The target is a VRR-NUC domain-containing protein from Micrococcaceae.

Target sequence: MNSGRQFVSASDARQSQAAQWTEAQFQSLVIDLARRLGWRCYHTHDSRRSVPGFPDLVLVHADHGLMFRELKRANGGRVTPQQHEWLDALTNAGQNAAIWKPQHYLDGTILKELTGKKA

Starting nanobody, numbered sequentially along the chain: QVQLVESGGGLVQPGGRLRLSCAASGFTSSPDEMQWYRQSPGTERELVAAIRIGDGTTDYGDSVKGRFTISRDNAKTTVYLEMNSLKPEDTATYYCSALYSTRKYWGRGTQVTVSS

Here is the predicted structure of the unmutated complex.
């Protein structure tokens, strides 16, 4: 029984919940979605032993190609200079590199990128 | 559609000041971050200043701390770089960039020359 609480729309509740996701929770949701859509996913297990700023995910699909994605929490702060350097280097090399945040999961952007052609 | 247009570059004496502007258009909502980068011939681009558009949080490269200030207008469509105490080593092409949705966008750059 809800005791005195005001009604919250389903959209507001999802957005509020997503704002509290840890990066690990967000990563798990993204990987699960991508795998259901036929992508192979690689992510680092120990970032202390990798070059700083390399994207969190590498995703490969036979029909859709290769992409690199940095994952950020809703309130996870600024993209670091090292992360910018890697994203710039990858895009300058012609690779599909970008940043995903929880709002992109909720608004369908991640789904669109996983199912559509990329420039 | 998405465009970043820099302005305010020019020739200035050492110790002088300049104000750069970057006007953003074609975005359907505010970018997450906007940045100023610079590049001299033969070097890689380096970050000069960054601002989170939503809350105004800033960051600066070590070589410009205390001399340069990044800011935004109330409409969150234009960012500025106030450059004071300019030195010859600040000579570079200055580029505006924006992190919008999932991608990063770049302007064409504006030349700043600090010259004897």
């Amino acid at each position: 029984m809800n005791s005195g609480r005001q009604f919250v729309s389903a959209s507001d509740a999802r957005q509020s919940q997503a704002a509290q996701w840890t990066e690990a929770q967000f990563q798990s949701l993204v990987i699960d979605l991508a795998r259901r859509l036929g992508w192979r996913c690689y992510h680092t297990h120990d970032s202390r032993r990798s070059v700083p700023g390399f994207p969190d995910l590498v995703l490969v699909h036979a029909d859709h190609g290769l992409m690199f994605r940095e994952l950020k929490r809703a309130n996870g702060g600024r993209v670091t200079p090292q992360q910018h350097e890697w994203l710039d280097a990858l895009t300058n090399a012609g690779q599909n590199a970008a940043i995903w945040k929880p709002q992109h999961y909720l608004d369908g952007t991640i789904l669109k990128e996983l199912t559509g052609k990329k420039a | 559609q998405v465009q970043l247009v820099e302005s305010g570059g020019g020739l200035v004496q050492p110790g002088g000041r300049l104000r750069l502007s970057c006007a953003a258009s074609g975005f359907t909502s505010s970018p997450d971050e906007m940045q100023w980068y610079r590049q001299s011939p033969g070097t890689e681009r380096e970050l000069v200043a960054a601002i989170r558009i939503g809350d105004g949080t800033t960051d600066y490269g070590d070589s410009v701390k205390g001399r340069f200030t990044i800011s935004r207008d109330n409409a969150k469509t234009t960012v500025y770089l106030e450059m004071n105490s300019l030195k010859p080593e600040d000579t570079a092409t200055y580029y505006c960039s924006a992190l919008y949705s999932t991608r990063k966008y770049w302007g064409r750059g504006t030349q700043v020359t600090v010259s004897s």

Every structure here, and every verdict on whether binding rises or falls, comes from computation rather than measurement.

## Mutant 1

Q: Could you tell me whether editing the binder from R to Y at position 52 and D to N at position 59 is likely to hurt the interaction?

A: No, it is predicted to help. Both positions lie in CDR2. Y52 rests against target R78 as R52 did, but without a positive charge, which plausibly suits an arginine neighbour. N59 gives up the salt bridge to R78, while binder D55 forms one and binder T57 moves into contact. Binder E33 loses its hydrogen bond to the backbone of target V79. Both edits carry forward in the incumbent, the best design so far.

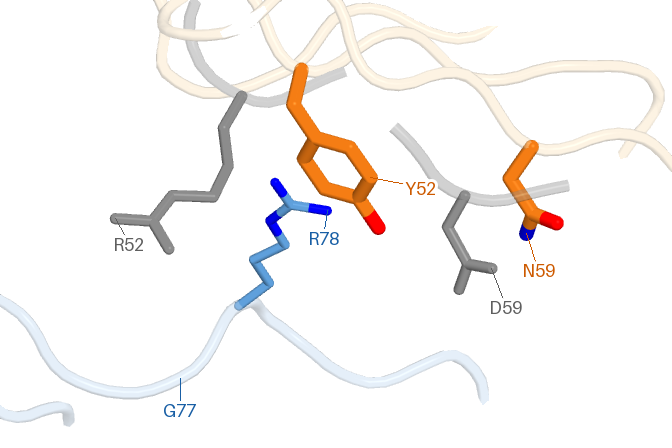
R to Y at position 52 and D to N at position 59 near target G77 and R78, with old side chains gray, new ones orange and target residues blue. Dashes in these pictures mark polar contacts in a single prediction; the text follows the consensus of the predictions, so the two can differ.

## Mutant 2

Q: True or false: T to D at position 57, L to I at position 99 and R to Y at position 103 weaken the binder.

A: False, predicted binding strengthens. Binder D57 keeps the contact with target R78 and adds a salt bridge. In CDR3, the new isoleucine still touches target I99 and trades target V79 for H84. Binder R103 sat near the like charge of target R69; Y103 hydrogen-bonds to it instead, keeps contact with target A98 and reaches E113. Binder T102 also settles against E113, although binder S101 loses a hydrogen bond to target H104. Better charge matching probably helps, but no edit is tested alone. This mutant becomes the incumbent.

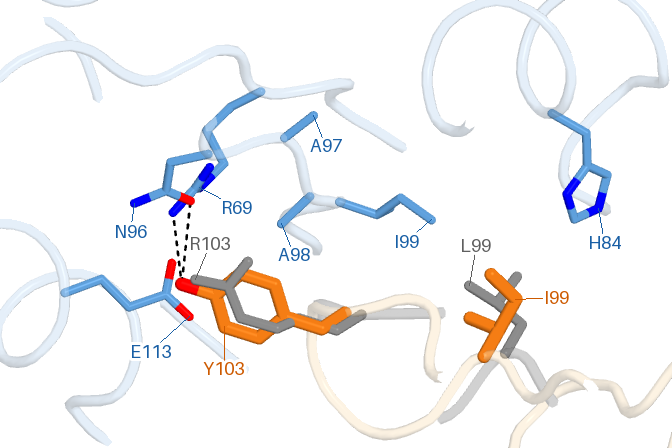
R to Y at position 103 and L to I at position 99, with target R69, H84, A98, I99 and E113.

## Mutant 3

Q: Excuse the basic question, but what do E to W at position 33 and D to W at position 57 do to affinity?

A: They sharply reduce predicted affinity, and no reliable complex emerges. Binder E33, in CDR1, hydrogen-bonds to target H84, and binder D57 pairs with target R78. Bulky, uncharged tryptophans probably suit neither polar site. The incumbent stays.

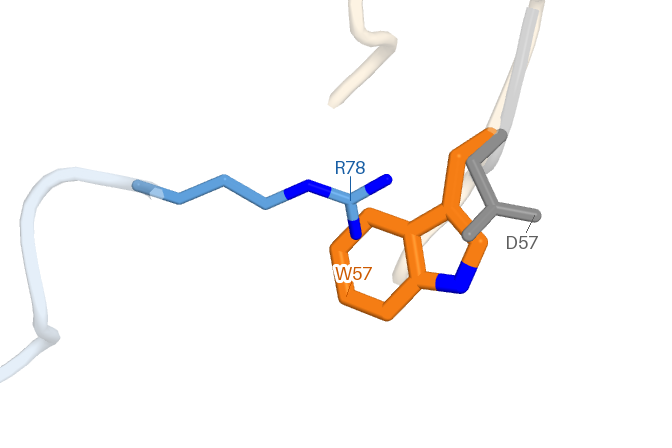
D to W at position 57, overlaid on the incumbent's pose beside target R78.

## Mutant 4

Q: How would you characterise the impact of S to G at position 101 and T to L at position 102 on the bound state?

A: The modelled bound state is greatly destabilised. Binder S101 only grazes target I99, H104 and T109, and glycine grazes just H104. L102 keeps the backbone hydrogen bond to target I99 and shifts its packing from I99 to T109, but lacks threonine's hydroxyl for bonding to target E113. Binder Y103 now hydrogen-bonds to E113 instead of target R69. The missing hydroxyl or a more flexible CDR3 could be responsible. Neither edit is kept.

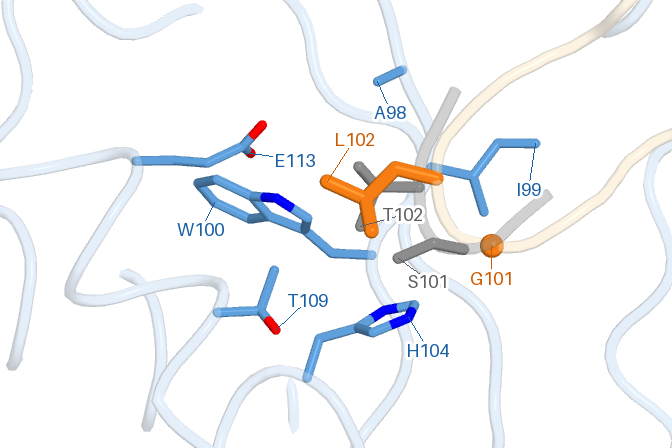
T to L at position 102 and S to G at position 101, with target I99, W100, H104, T109 and E113.

## Mutant 5

Q: Are E to Q at position 33 and S to K at position 101 likely to hurt the interaction?

A: Yes, they are predicted to hurt it badly, leaving the binding position uncertain. Glutamine could still hydrogen-bond to target H84, and binder S101 makes only slight contact, so the old contacts do not readily explain this. The incumbent holds.

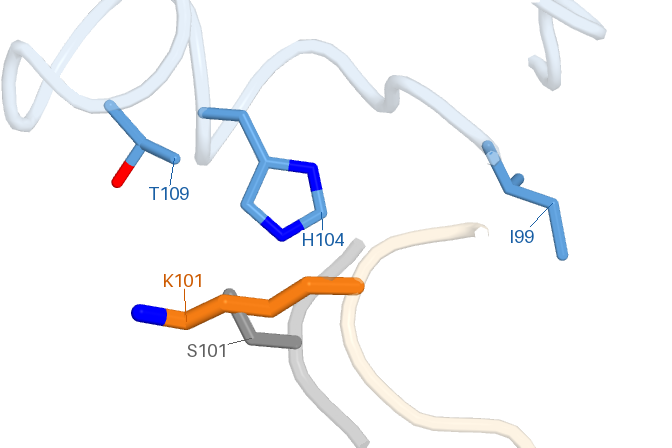
S to K at position 101, overlaid on the incumbent's pose near target I99, H104 and T109.

## Mutant 6

Q: True or false: Y to L at position 52, T to Y at position 102 and K to R at position 104 weaken the binder.

A: True, predicted binding is far weaker, with no dependable pose. Leucine removes the ring beside target R78, and tyrosine may crowd threonine's place against target I99, W100 and H104. Arginine keeps the charge with which binder K104 pairs with target D88, but changes its shape. All are dropped.

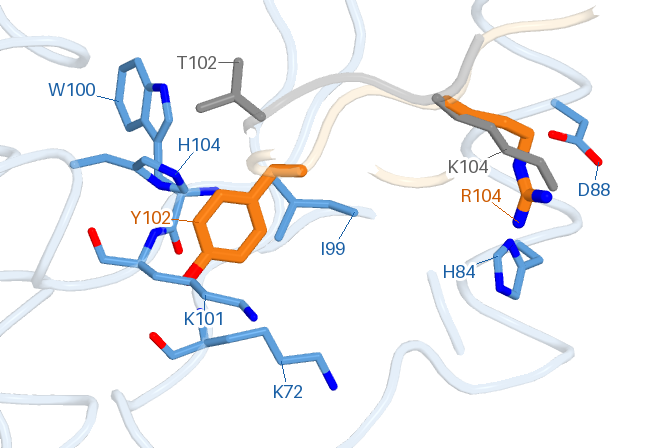
T to Y at position 102 and K to R at position 104, overlaid on the incumbent's pose near target H84, D88, I99 and W100.

## Mutant 7

Q: What do Y to D at position 52, S to N at position 101 and Y to G at position 103 do to affinity?

A: Predicted affinity falls steeply, and the binder cannot be placed with confidence. Besides enlarging the serine, this mutant removes the tyrosines that meet target R78 and target R69, A98 and E113. Glycine has no side chain to replace those contacts. The incumbent remains.

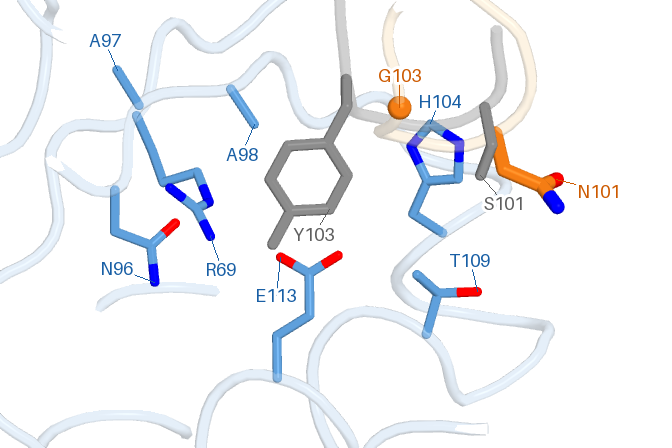
Y to G at position 103 and S to N at position 101, with target R69, A98, H104 and E113.

## Mutant 8

Q: How do Y to K at position 52 and S to T at position 101 affect the bound state?

A: It is predicted to be much less stable, with no trustworthy arrangement. Lysine restores a positive charge beside target R78, a plausible repulsion. Threonine adds only a methyl group near target H104 and T109, but its share cannot be separated. Both are discarded.

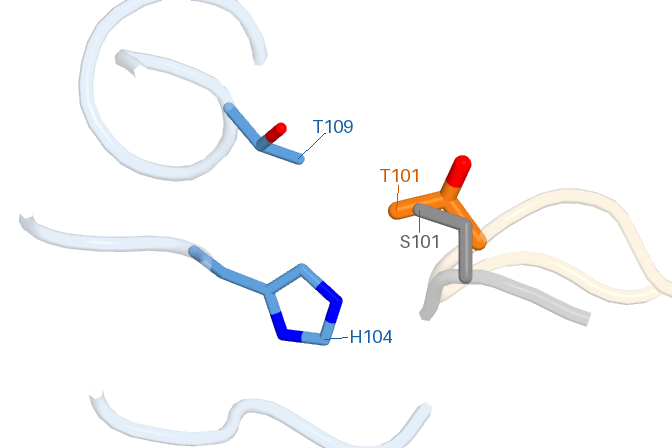
S to T at position 101 beside target H104 and T109.

## Mutant 9

Q: Could you say whether D to K at position 55, T to I at position 102 and Y to N at position 103 harm the interaction?

A: Yes, severely, according to the prediction, which finds no convincing complex. Lysine reverses the charge that pairs binder D55 with target R78. Isoleucine lacks the hydroxyl for target E113, and asparagine may be too short to reach target R69. The incumbent is unchanged.

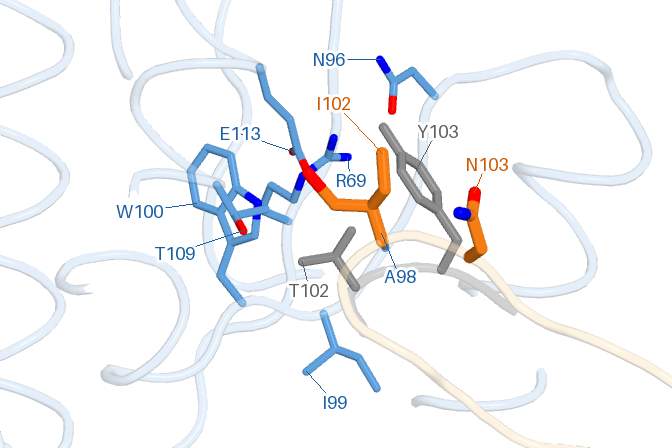
T to I at position 102 and Y to N at position 103, with target R69, A98, I99, W100 and E113.

## Mutant 10

Q: True or false: S to N at position 101, T to L at position 102 and Y to L at position 103 weaken the binder.

A: True, it is expected to bind much more weakly, and its pose is unresolved. Neither leucine can make the side-chain hydrogen bonds that binder T102 and Y103 offer target E113 and R69. Asparagine's role is unclear. None carries forward.

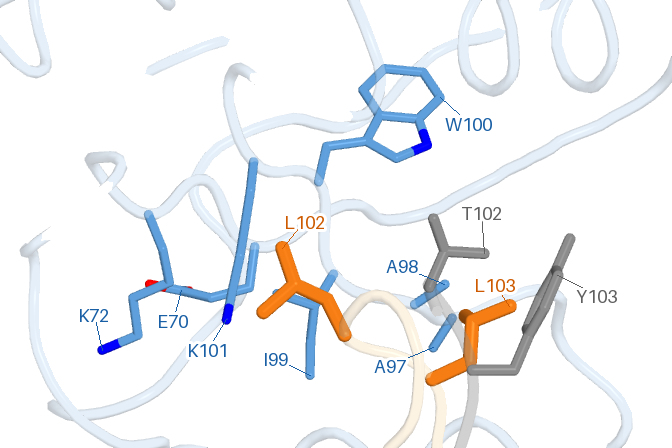
T to L at position 102 and Y to L at position 103, overlaid on the incumbent's pose near target A98, I99 and W100.

## Mutant 11

Q: What happens to affinity with Y to H at position 52 and S to F at position 101?

A: Computed affinity drops heavily, without a credible binding mode. Histidine offers target R78 a smaller ring, while phenylalanine may not fit where serine skims target H104 and T109. The incumbent stands.

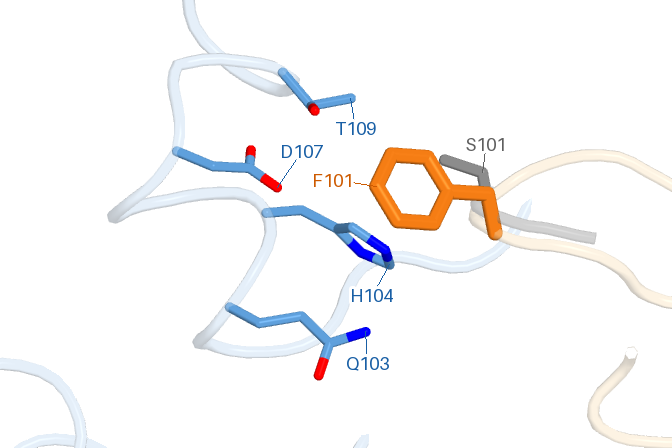
S to F at position 101 near target Q103, H104, D107 and T109.

## Mutant 12

Q: How would you describe the effect of Y to E at position 52 and Y to R at position 103 on the bound state?

A: It is strongly destabilised in the model. Binder E52 still lies against target R78 but forms no salt bridge. Binder R103 holds none of tyrosine's contacts, perhaps because target R69 repels it. Binder I99 and K104 also stop resting against target H84. The edits are set aside.

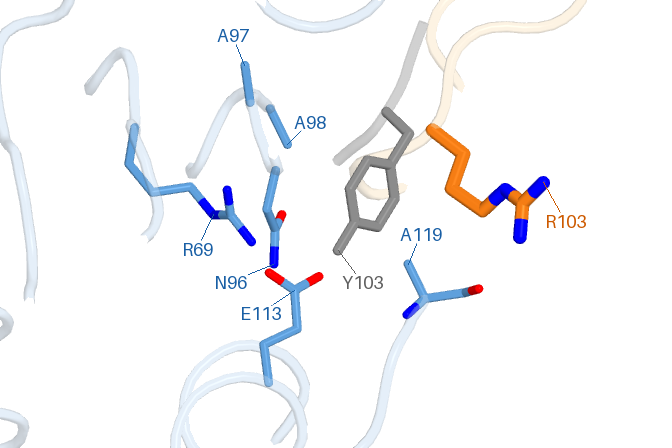
Y to R at position 103, with target R69, N96, A98 and E113.

## Mutant 13

Q: Would Y to N at position 52, D to E at position 57 and Y to R at position 103 hurt the interaction?

A: Yes, the predicted damage is large. Binder N52 and E57 only brush target R78, so the salt bridge from position 57 disappears despite the conserved charge. Binder R103 again finds no lasting partner, and binder T102 and K104 lose packing against target E113 and H84 respectively. Binder Q35 now meets H84 and binder Y37 hydrogen-bonds to target D88, evidently without compensating. The incumbent stays.

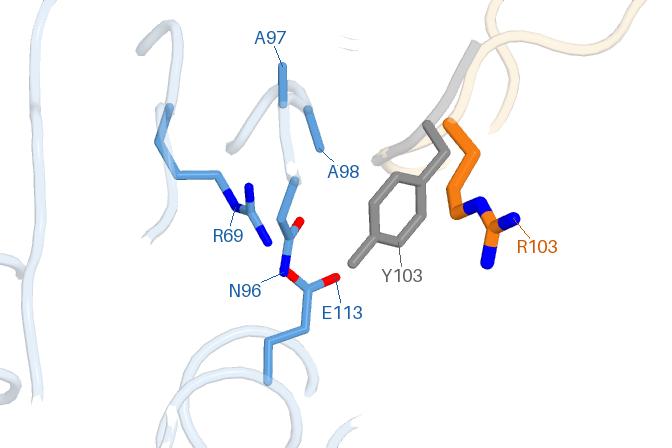
Y to R at position 103 near target R69, A97, A98 and E113.

## Mutant 14

Q: True or false: T to R at position 102 and K to H at position 104 weaken the binder.

A: True, modelled binding is far weaker, and no pose is convincing. Arginine might pair with target E113 but is much longer than threonine. Histidine, shorter than lysine and mostly neutral, probably cannot sustain the salt bridge to target D88. Neither is retained.

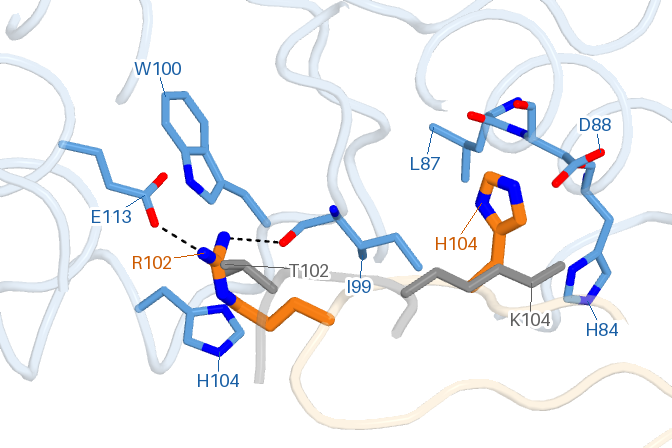
T to R at position 102 and K to H at position 104, with target H84, D88, I99, W100 and E113.

## Mutant 15

Q: What do Q to H at position 35 and K to E at position 104 do to affinity?

A: They lower predicted affinity dramatically, and the complex becomes uncertain. Binder Q35 only skims target H84, whereas binder K104 hydrogen-bonds to it and pairs with target D88. Placing an acid opposite D88 is the likelier culprit, though this is not isolated. The incumbent holds.

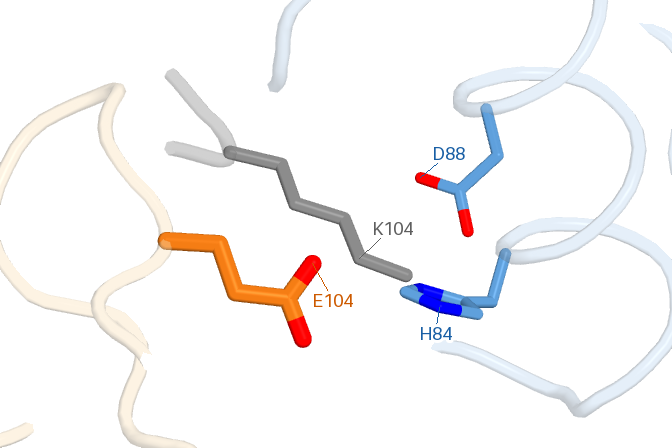
K to E at position 104 beside target H84 and D88.

## Mutant 16

Q: What is the impact of Y to D at position 52 and Y to F at position 103 on the bound state?

A: It is predicted to lose much of its stability. Neither new residue keeps a persistent contact. Phenylalanine lacks the hydroxyl for target R69, and aspartate fails to engage target R78 despite its opposite charge. Binder D55 also loses its salt bridge to R78, and binder K104 its packing against target D88. Both edits are dropped.

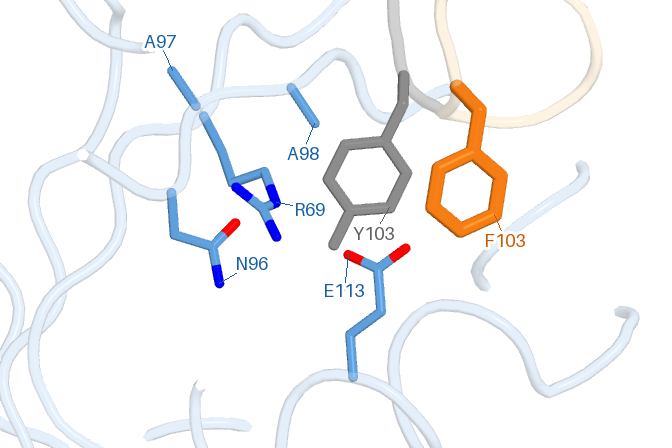
Y to F at position 103, with target R69, N96, A98 and E113.

## Mutant 17

Q: Are S to V at position 101, T to L at position 102 and Y to W at position 103 likely to harm the interaction?

A: Yes, the expected harm is substantial, and no reliable pose results. The tip of CDR3 becomes bulkier and more hydrophobic, shedding the hydroxyls that likely suit target E113 and R69. The incumbent remains.

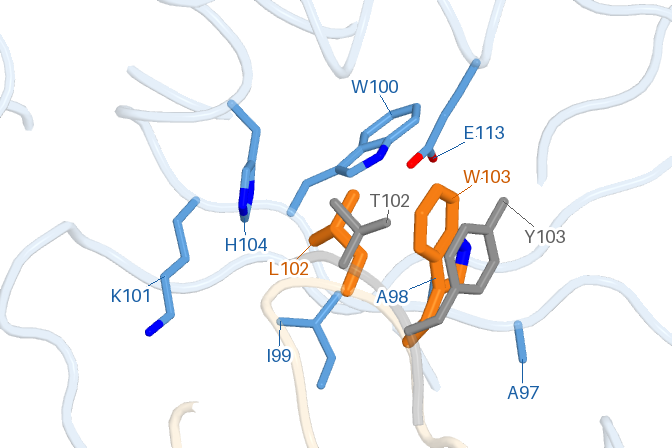
T to L at position 102 and Y to W at position 103, overlaid on the incumbent's pose near target A98, I99, W100 and E113.

## Mutant 18

Q: True or false: D to I at position 32, Y to L at position 52 and Y to F at position 103 weaken the binder.

A: True, predicted binding is much weaker, with no secure placement. Isoleucine cannot form the salt bridge from binder D32 in CDR1 to target K101. Leucine removes the ring beside target R78, and phenylalanine the hydroxyl for target R69. None is kept.

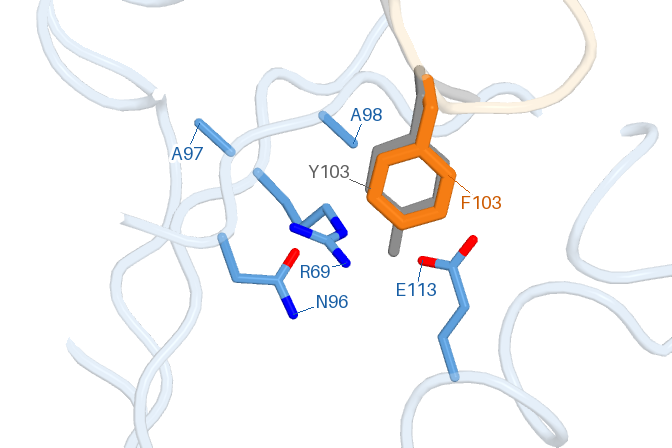
Y to F at position 103 near target R69, A97, A98 and E113.

## What the target wants

Mutant 2, which includes the edits of mutant 1, is the best design overall. Its predicted binding is far better than the starting nanobody's, although its modelled interface is only moderately confident.

Final sequence: QVQLVESGGGLVQPGGRLRLSCAASGFTSSPDEMQWYRQSPGTERELVAAIYIGDGDTNYGDSVKGRFTISRDNAKTTVYLEMNSLKPEDTATYYCSAIYSTYKYWGRGTQVTVSS

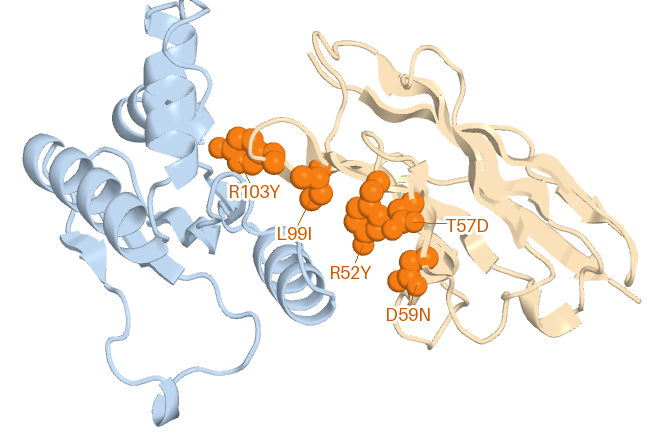
The whole final complex, with the target pale blue, the binder pale orange and side chains that differ from the start as orange spheres.

The predictions favor surrounding target R78 with an aromatic ring and short acids, supplied by binder Y52, D55 and D57. In CDR1, they favor acids: D32 for target K101 and E33 for target H84.

In CDR3, they favor isoleucine at position 99 against target H84 and I99, and a small serine at position 101. Binder T102 bonds backbone to backbone with target I99, nestles against target W100 and H104, and offers a hydroxyl to target E113. Binder Y103 supplies a ring for target A98 and a hydroxyl for target R69, while binder K104 supplies a long positive side chain for target H84 and D88.

The predictions argue against positive charges facing target R78 or R69, an acid facing target D88, and enlarging binder positions 101 and 102 or stripping hydroxyls from CDR3. Because every mutant combines edits, each single-position preference remains an inference.